An antibody against a DUF2922 protein, mutant by mutant

The surface this antibody covers is largely hydrophobic: a stretch of strand, one face of a helix and the neighboring loops, with charged side chains scattered among them. It belongs to a DUF2922 domain-containing protein from Liquorilactobacillus, and the sequence used may be a single domain of that protein. The binder is an antibody Fv, with residues numbered sequentially along its heavy and light chains.

Target: MKQLDLAFTDESGKSKTHFRLDDANEALTATTVAELMQKLIALEIFINKKGQKMFVAPVTARYIETHETPIFTAE

Starting design: VH: QVQLVQSGAEVKKPGSSVKVSCKASGGSLRYYFVGWVRQAPGQGLEWVGSVIHRSGETNYARKFQGRVTITADKSSNIAYMELTSLRFEDTAVYYCARYGLMSPDDSDDDDEDELEVWGQGTTVTVSS VL: QSALTQPPSASGSPGQSVTISCTGTYNEHRILYLVSWYQQHAGKVPKLMIFENSKRSSGVPDRFSGSKSGNTASLTVSGLQAEDEADYYCSSLNLLTGLWVFGGGTKLTVL

Predicted complex (target, then binder):
């Protein structure tokens, strides 16, 4: 499984927050990713339970690919 | 439990305007979009436009650009849709819906509030 | 803007599986479009069944599943029941533009 992972600072400045898109088989350009991150910041609709903005400044963007190799499956 | 309650049915003449209200109770519009979706008799769902309640920023479907105005009352839990220059084809049920774009990972999102809630619909009939 | 194409009808017998397709033309970056599925019984408001391509809304049984591959999203209803007879709509939401588009709908008949 491959994800596009967008990481931000939150309003506290002390925590990282993430916005992730699954099934990221399509490579986006850095320009498109930056545009998406700025859009998400500007919306100001992503609020945690404490009323704080989750996306204030971009930190990093990356693709994450996860592979599972089972060691055993019970019975 | 959030509910969206819309204003009552309207009968309008061609060339006139209609303004439909959408009020949230048991929850807030503050951090959401409010979208307007219509359904003509026997037809499918058609997006008209949306507003970000907090900012008042709007997007309209190209078909309605120039005839629709969607607004948010930032001091209240109410959004409005106004459609002008009404035509017979504008006869439809108009729904409002509160929605978000996507749930972020690693948020305090164990919140059981529904991301998307629909109003009961407002029937607008354009008849001479 | 972009259109979503659904078959106008679909049918199946109780206990069978039915898949409804939703095919869109995405200019670029299909990952930026989030697909939802709605069930609408006659005279009722649409009910969100699937959001974010494949996530079930609260209270939706797991016999409803959504997927997205290429330009086509799919809703699969397994273990078909009489109460599944309804109209089904797909929608796409563009993350950059905020534009929201609906398919033409599919009438599902349970035989």
């Amino acid at each position: 499984m491959k994800q596009l992972d967008l990481a931000f600072t939150d309003e506290s400045g002390k925590s990282k927050t993430h916005f992730r898109l699954d099934d990221a088989n399509e490579a986006l350009t850095a320009t498109t990713v930056a545009e998406l991150m700025q859009k998400l910041i500007a919306l100001e609709i992503f609020i945690n339970k404490k009323g704080q903005k989750m996306f204030v400044a971009p930190v990093t963007a990356r693709y994450i690919e996860t592979h599972e190799t089972p060691i055993f499956t019970a019975e | 439990q959030v509910q969206l309650v819309q204003s009552g049915a309207e009968v309008k003449k061609p060339g006139s305007s209609v303004k439909v209200s959408c009020k949230a109770s048991g929850g807030s519009l503050r951090y959401y979009f409010v979208g307007w979706v219509r359904q003509a008799p026997g037809q499918g769902l058609e997006w008209v436009g949306s507003v970000i309640h907090r900012s008042g920023e709007t997007n309209y479907a190209r078909k309605f650009q120039g005839r629709v105005t969607i607004t948010a009352d930032k001091s209240s839990n109410i959004a409005y849709m106004e459609l002008t220059s009404l035509r017979f084809e504008d006869t439809a049920v108009y729904y409002c819906a509160r929605y978000g774009l996507m749930s972020p990972d690693d948020s305090d999102d164990d919140d059981e509030d529904e991301l998307e809630v629909w109003g009961q619909g407002t029937t607008v009939t354009v008849s001479s | 803007q972009s259109a979503l194409t659904q078959p106008p009808s679909a049918s199946g017998s109780p206990g069978q599986s039915v898949t409804i397709s939703c095919t869109g033309t995405y200019n670029e970056h299909r990952i930026l479009y989030l697909v939802s599925w709605y069930q609408q019984h006659a005279g009722k408001v649409p009910k969100l069944m699937i959001f974010e391509n494949s996530k079930r809304s609260s209270g939706v049984p797991d016999r409803f599943s959504g997927s997205k591959s290429g330009n086509t999203a799919s809703l699969t209803v397994s273990g078909l029941q009489a109460e599944d007879e309804a109209d089904y709509y797909c929608s796409s939401l563009n993350l950059l533009t905020g534009l929201w588009v609906f398919g033409g709908g599919t009438k599902l008949t349970v035989l």

Nothing here is measured in a lab: the structures are predicted, and every effect is judged from a computed assessment of the interface. Each mutant is compared with the working design, the best one up to that point.

Alanine in place of heavy Tyr31 is expected to reduce affinity. The tyrosine, in CDR-H1, lies against Ile45 and Ile47 in a target loop. Alanine still reaches both, but a methyl group probably covers these branched side chains less well than a ring does.

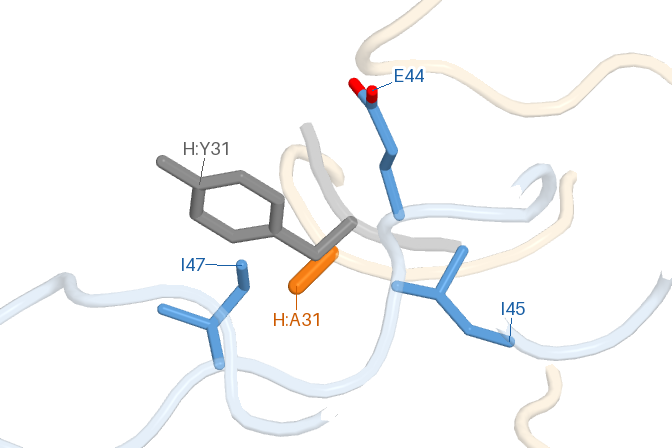
Alanine in place of heavy Tyr31 near target Glu44, Ile45 and Ile47, with the old side chain gray, the new one orange and the target's residues blue. Only one of the repeated predictions is pictured each time, with dashes for its possible hydrogen bonds; some don't hold up in repeat predictions, and the text doesn't count them.

Tryptophan in place of heavy Tyr31, together with threonine in place of heavy Phe33, is predicted to be strongly deleterious. Both original rings rest on target Ile45. Tryptophan keeps only Ile47, and threonine just grazes Ile45. Uncovering that isoleucine is a plausible cause, though the two changes cannot be weighed separately.

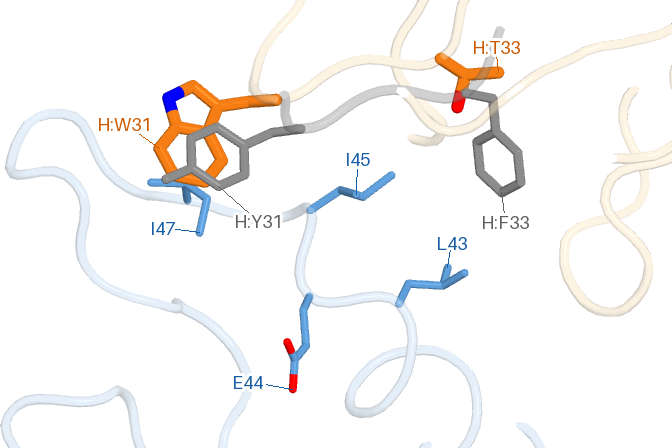
Tryptophan at heavy 31 and threonine at heavy 33, with target Leu43, Glu44, Ile45 and Ile47.

Glutamine in place of heavy Asp111 is predicted to be neutral. Neither side chain makes lasting contact with the target, so this charge in CDR-H3 appears dispensable. The working design keeps its aspartate.

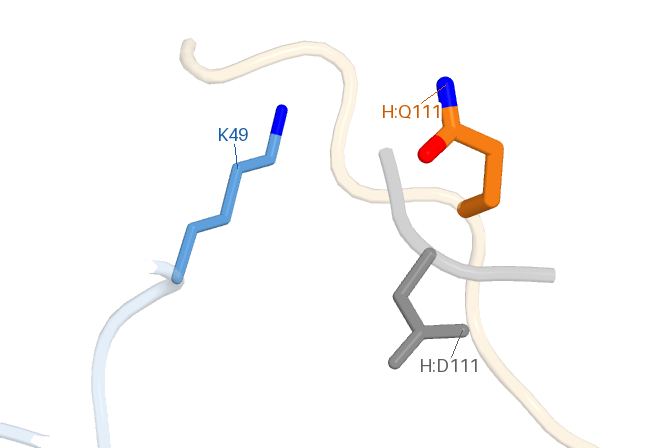
Glutamine in place of heavy Asp111, with target Lys49.

A mutant with isoleucine in place of heavy Met102 and phenylalanine in place of light Ile31 is expected to reduce affinity. Methionine lies on Phe19 and Leu21 of the target strand, whereas the shorter isoleucine only brushes Phe19. Light Ile31 nestles among target Leu4, Leu21, Ala24 and Leu28, while the ring meets Glu26 and Leu28 instead. Both changes give up hydrophobic contact, and new contacts from heavy Ile52 to target Leu43 and light Leu32 to target Leu28 apparently do not compensate.

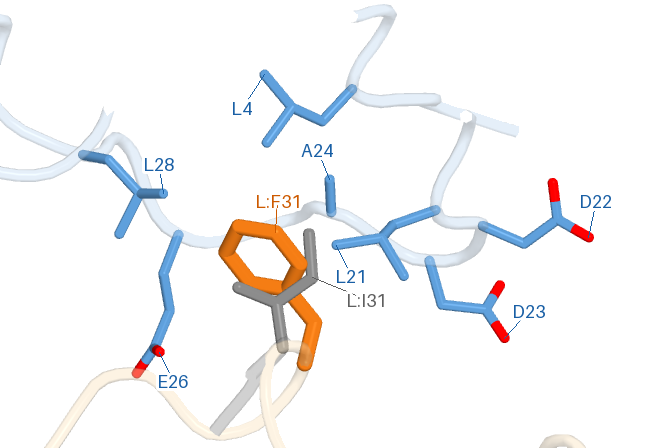
Phenylalanine in place of light Ile31, with target Leu4, Leu21, Ala24, Glu26 and Leu28.

With glycine in place of heavy Phe33, the change is predicted to be strongly deleterious. The ring that sat on target Ile45 is gone, and the mutant cannot be placed on the target with confidence. The phenylalanine may be an anchor, although glycine could also loosen the antibody's own structure.

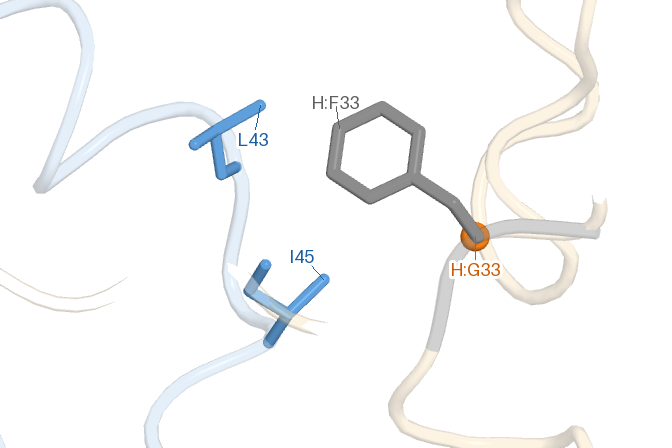
Glycine in place of heavy Phe33, laid onto the earlier design's pose, with target Leu43 and Ile45.

Tyrosines in place of both light His29 and light Leu95 are expected to reduce affinity sharply. The histidine hydrogen-bonds to target Glu26 and leans on Leu28, and the leucine sits on Phe19 and Leu21. In the mutant the antibody shifts, leaving Tyr29 only skimming target Asn25 and Thr32, and Tyr95 skimming Leu43. Light Arg30 also loses its backbone hydrogen bond to Glu26, and light Leu96 its contact with target Glu35. One or both rings may be too bulky for the original fit.

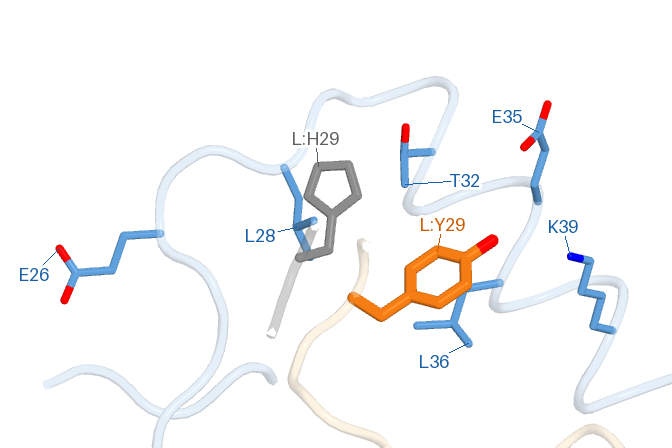
Tyrosine in place of light His29, with target Glu26, Leu28, Thr32, Glu35, Leu36 and Lys39.

Methionine in place of heavy Ser103, paired with proline in place of light Arg30, is predicted to be beneficial. The contacts explain little. Heavy 103 has no settled target contact before or after, and proline trades the backbone hydrogen bond to target Glu26 for a faint touch, while light Ile31 gains contact with that glutamate. Proline might steady CDR-L1, but neither change is tested alone. Both enter the working design.

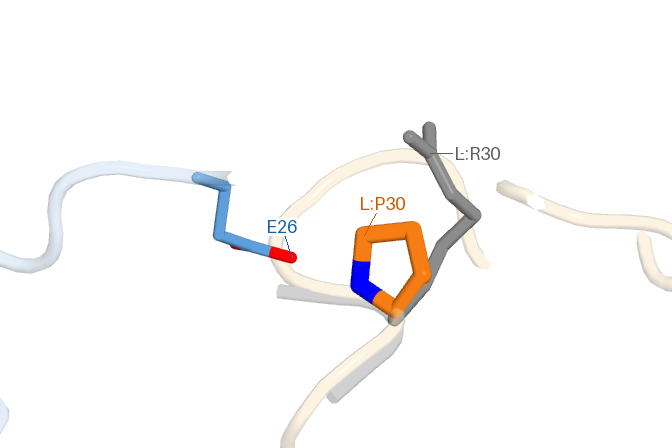
Proline in place of light Arg30, with target Glu26.

Serine in place of heavy Gly100 is expected to enhance affinity. Glycine makes no stable target contact, while serine lightly touches target Ile45 and Phe46. A small, uncharged side chain may fill a little space here or limit the flexibility of CDR-H3. The serine is carried forward.

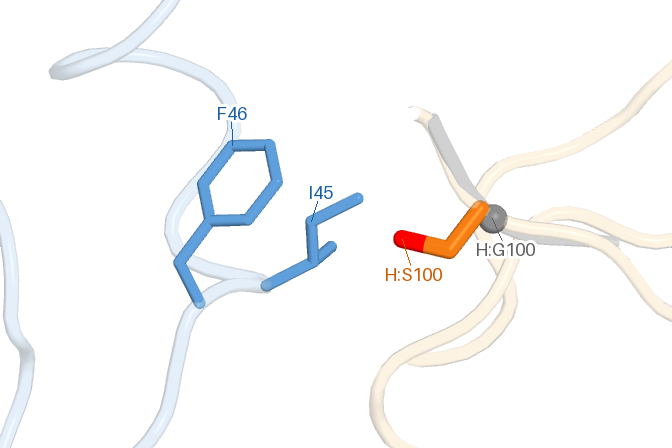
Serine in place of heavy Gly100, with target Ile45 and Phe46.

Aspartate in place of that heavy Ser100 is predicted to be highly deleterious. The light touch on target Ile45 and Phe46 disappears, and the neighbors rearrange. Heavy Met102 leaves Phe46 and Phe55, which it covers in the working design, and picks up Leu21, while heavy Leu101 gains Leu43. Heavy Arg54 stops lying against target Glu44 and comes near the like-charged Lys53. A carboxylate is probably hard to accommodate beside such a greasy patch.

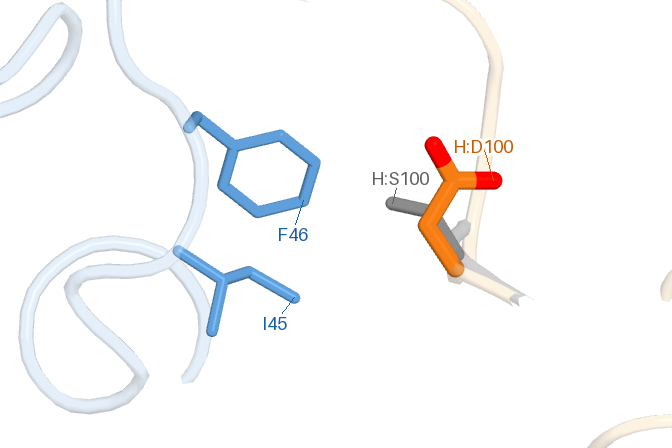
Aspartate in place of heavy Ser100, with target Ile45 and Phe46.

Combining proline in place of heavy Leu101 with glutamate in place of heavy Asp109 is expected to reduce affinity. Proline keeps the leucine's contact with target Phe46 and adds Ile45, while glutamate loses the aspartate's marginal contact with target Lys49. These differences do not clearly account for the result. Proline may constrain CDR-H3 awkwardly, but either change could be responsible.

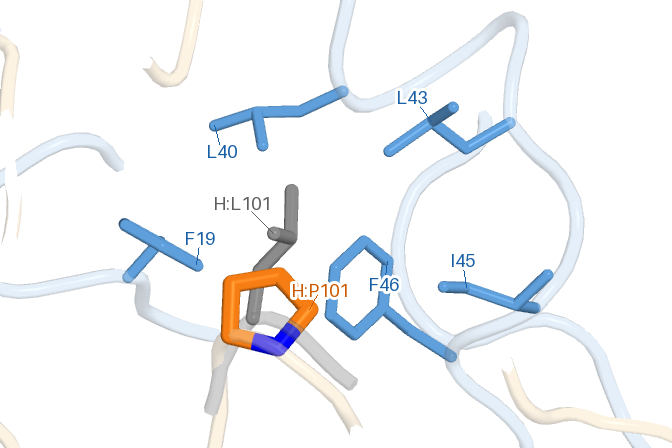
Proline in place of heavy Leu101, with target Phe19, Leu40, Leu43, Ile45 and Phe46.

Aspartate in place of heavy Ser100, now with methionine in place of heavy Asp109, is predicted to be strongly deleterious. Methionine settles on target Ile47 where the aspartate only grazed Lys49, and heavy Pro104 gains Phe46 and Met54. Yet Asp100 again fails to engage the target, heavy Met102 again leaves Phe46 and Phe55, and heavy Phe33 loses Leu43. Since Asp100 fares so poorly alone, it is the likely cause, and the methionine does not rescue it.

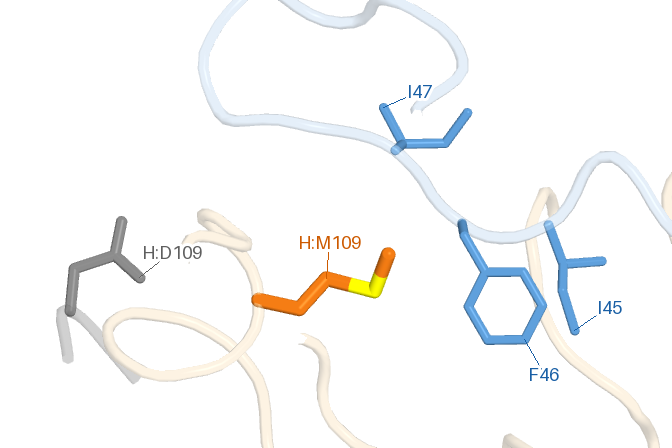
Methionine in place of heavy Asp109, with the old binder laid onto the new pose, beside target Ile45, Phe46 and Ile47.

Tryptophan in place of heavy Ile52 plus serine in place of heavy Arg54 is expected to reduce affinity greatly. In CDR-H2, the isoleucine only brushes target Leu43 and Ile45, and tryptophan makes firmer contact with Ile45. Serine, however, gives up the arginine's salt bridge and packing with target Glu44. Losing that charge pair is a reasonable explanation, though the tryptophan's bulk may contribute.

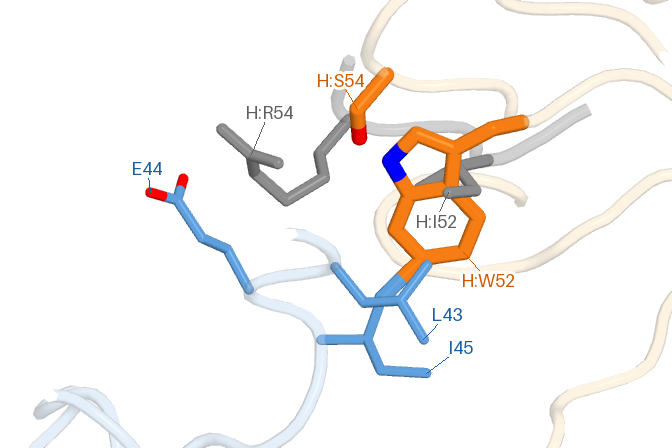
Tryptophan at heavy 52 and serine at heavy 54, with target Leu43, Glu44 and Ile45.

Proline in place of light Leu34 is predicted to be severely deleterious. The leucine makes only glancing contact with target Leu21, yet the mutant yields no reliable bound arrangement. So slight a contact hardly explains this. Proline, which restricts the backbone and lacks an amide hydrogen, may distort CDR-L1.

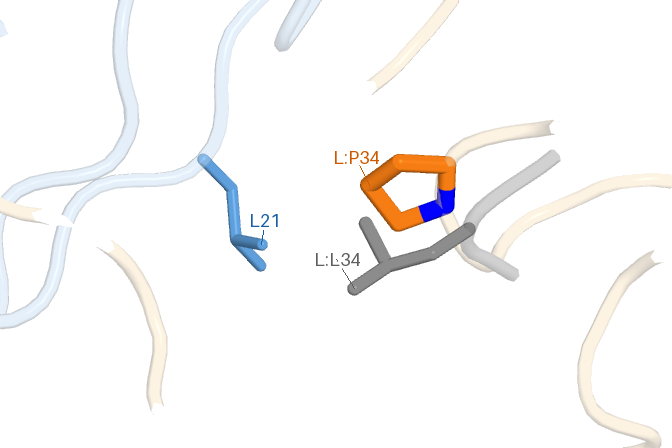
Proline in place of light Leu34, laid onto the earlier design's pose, with target Leu21.

Putting proline in place of light Leu95 is expected to reduce affinity steeply. The leucine, in CDR-L3, rests on target Leu21, whereas proline meets Leu36 on the helix. Light Ile31 lets go of target Leu4 and Leu21, and light His29 loses its hydrogen bond to Glu26. Light Leu34, Asn53 and Lys68 find new contacts with target Leu21, Asp22 and Asp23, respectively, but these seem a poor exchange. Leu95 probably helps seat the light chain.

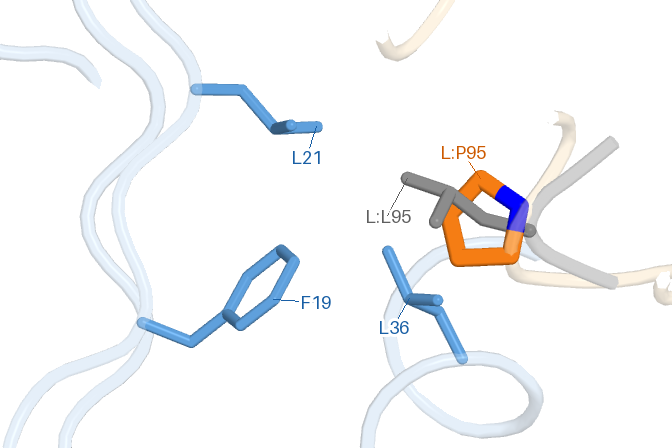
Proline in place of light Leu95, with target Phe19, Leu21 and Leu36.

Tyrosine in place of light Ile31 is predicted to be strongly deleterious. It retains most of the isoleucine's partners, hydrogen-bonds to the backbone of target Glu26 and adds a hydrogen bond to target Tyr63. But it loses Leu21, and light His29 no longer hydrogen-bonds to Glu26. Phenylalanine at this position also missed Leu21, which suggests that the hollow suits a branched aliphatic side chain better than a ring.

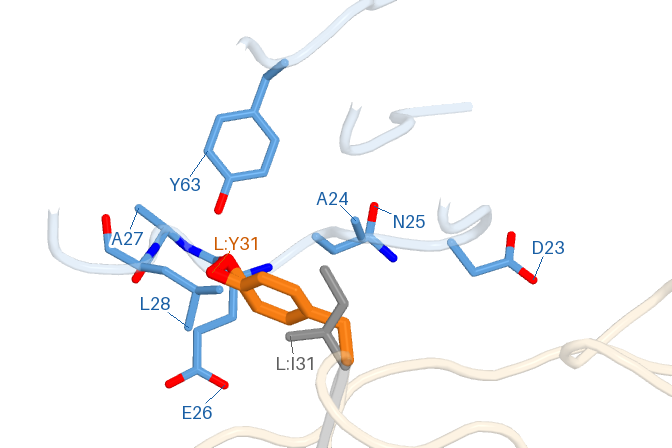
Tyrosine in place of light Ile31, with target Ala24, Glu26, Leu28 and Tyr63.

The best design overall carries heavy Ser100, heavy Met103 and light Pro30. Its interface is modelled with confidence, and its predicted binding is far better than that of the starting design.

Final design: VH: QVQLVQSGAEVKKPGSSVKVSCKASGGSLRYYFVGWVRQAPGQGLEWVGSVIHRSGETNYARKFQGRVTITADKSSNIAYMELTSLRFEDTAVYYCARYSLMMPDDSDDDDEDELEVWGQGTTVTVSS VL: QSALTQPPSASGSPGQSVTISCTGTYNEHPILYLVSWYQQHAGKVPKLMIFENSKRSSGVPDRFSGSKSGNTASLTVSGLQAEDEADYYCSSLNLLTGLWVFGGGTKLTVL

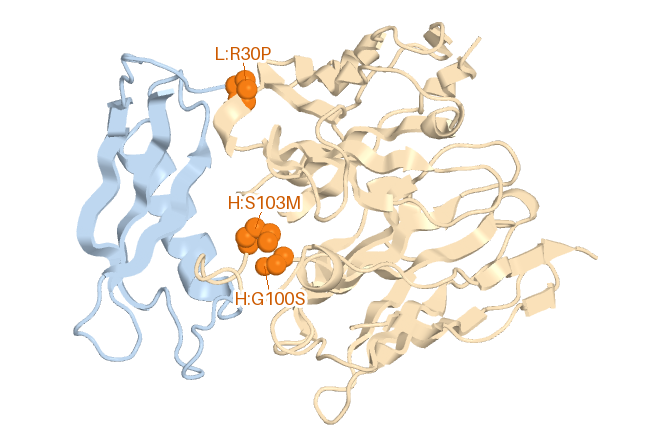
The whole final complex, with the target pale blue, the binder pale orange and the side chains that differ from the start as orange spheres.

For this target, the predictions favor well-fitted hydrophobic contact with polar support nearby. On the heavy chain, that means aromatic Tyr31 and Phe33 over target Leu43, Ile45 and Ile47, with Leu101 on Phe46 and Met102 across Phe19, Phe46 and Phe55. Heavy 100 does best with a small, uncharged serine, and heavy Arg54 supplies a positive partner for target Glu44, though it is never changed alone.

On the light chain, they favor aliphatic side chains: Ile31 among target Leu4, Leu21, Ala24 and Leu28, and Leu95 on Leu21. Light His29 hydrogen-bonds to target Glu26, and light Leu96, which is never varied, rests on the helix. Light Pro30 and heavy Met103 are supported only as a pair. The changes to avoid, by these predictions, are shrinking heavy 31 or 33, aspartate at heavy 100, a ring at light 31 and proline at light 34 or 95. New contacts tend not to pay when they displace this core.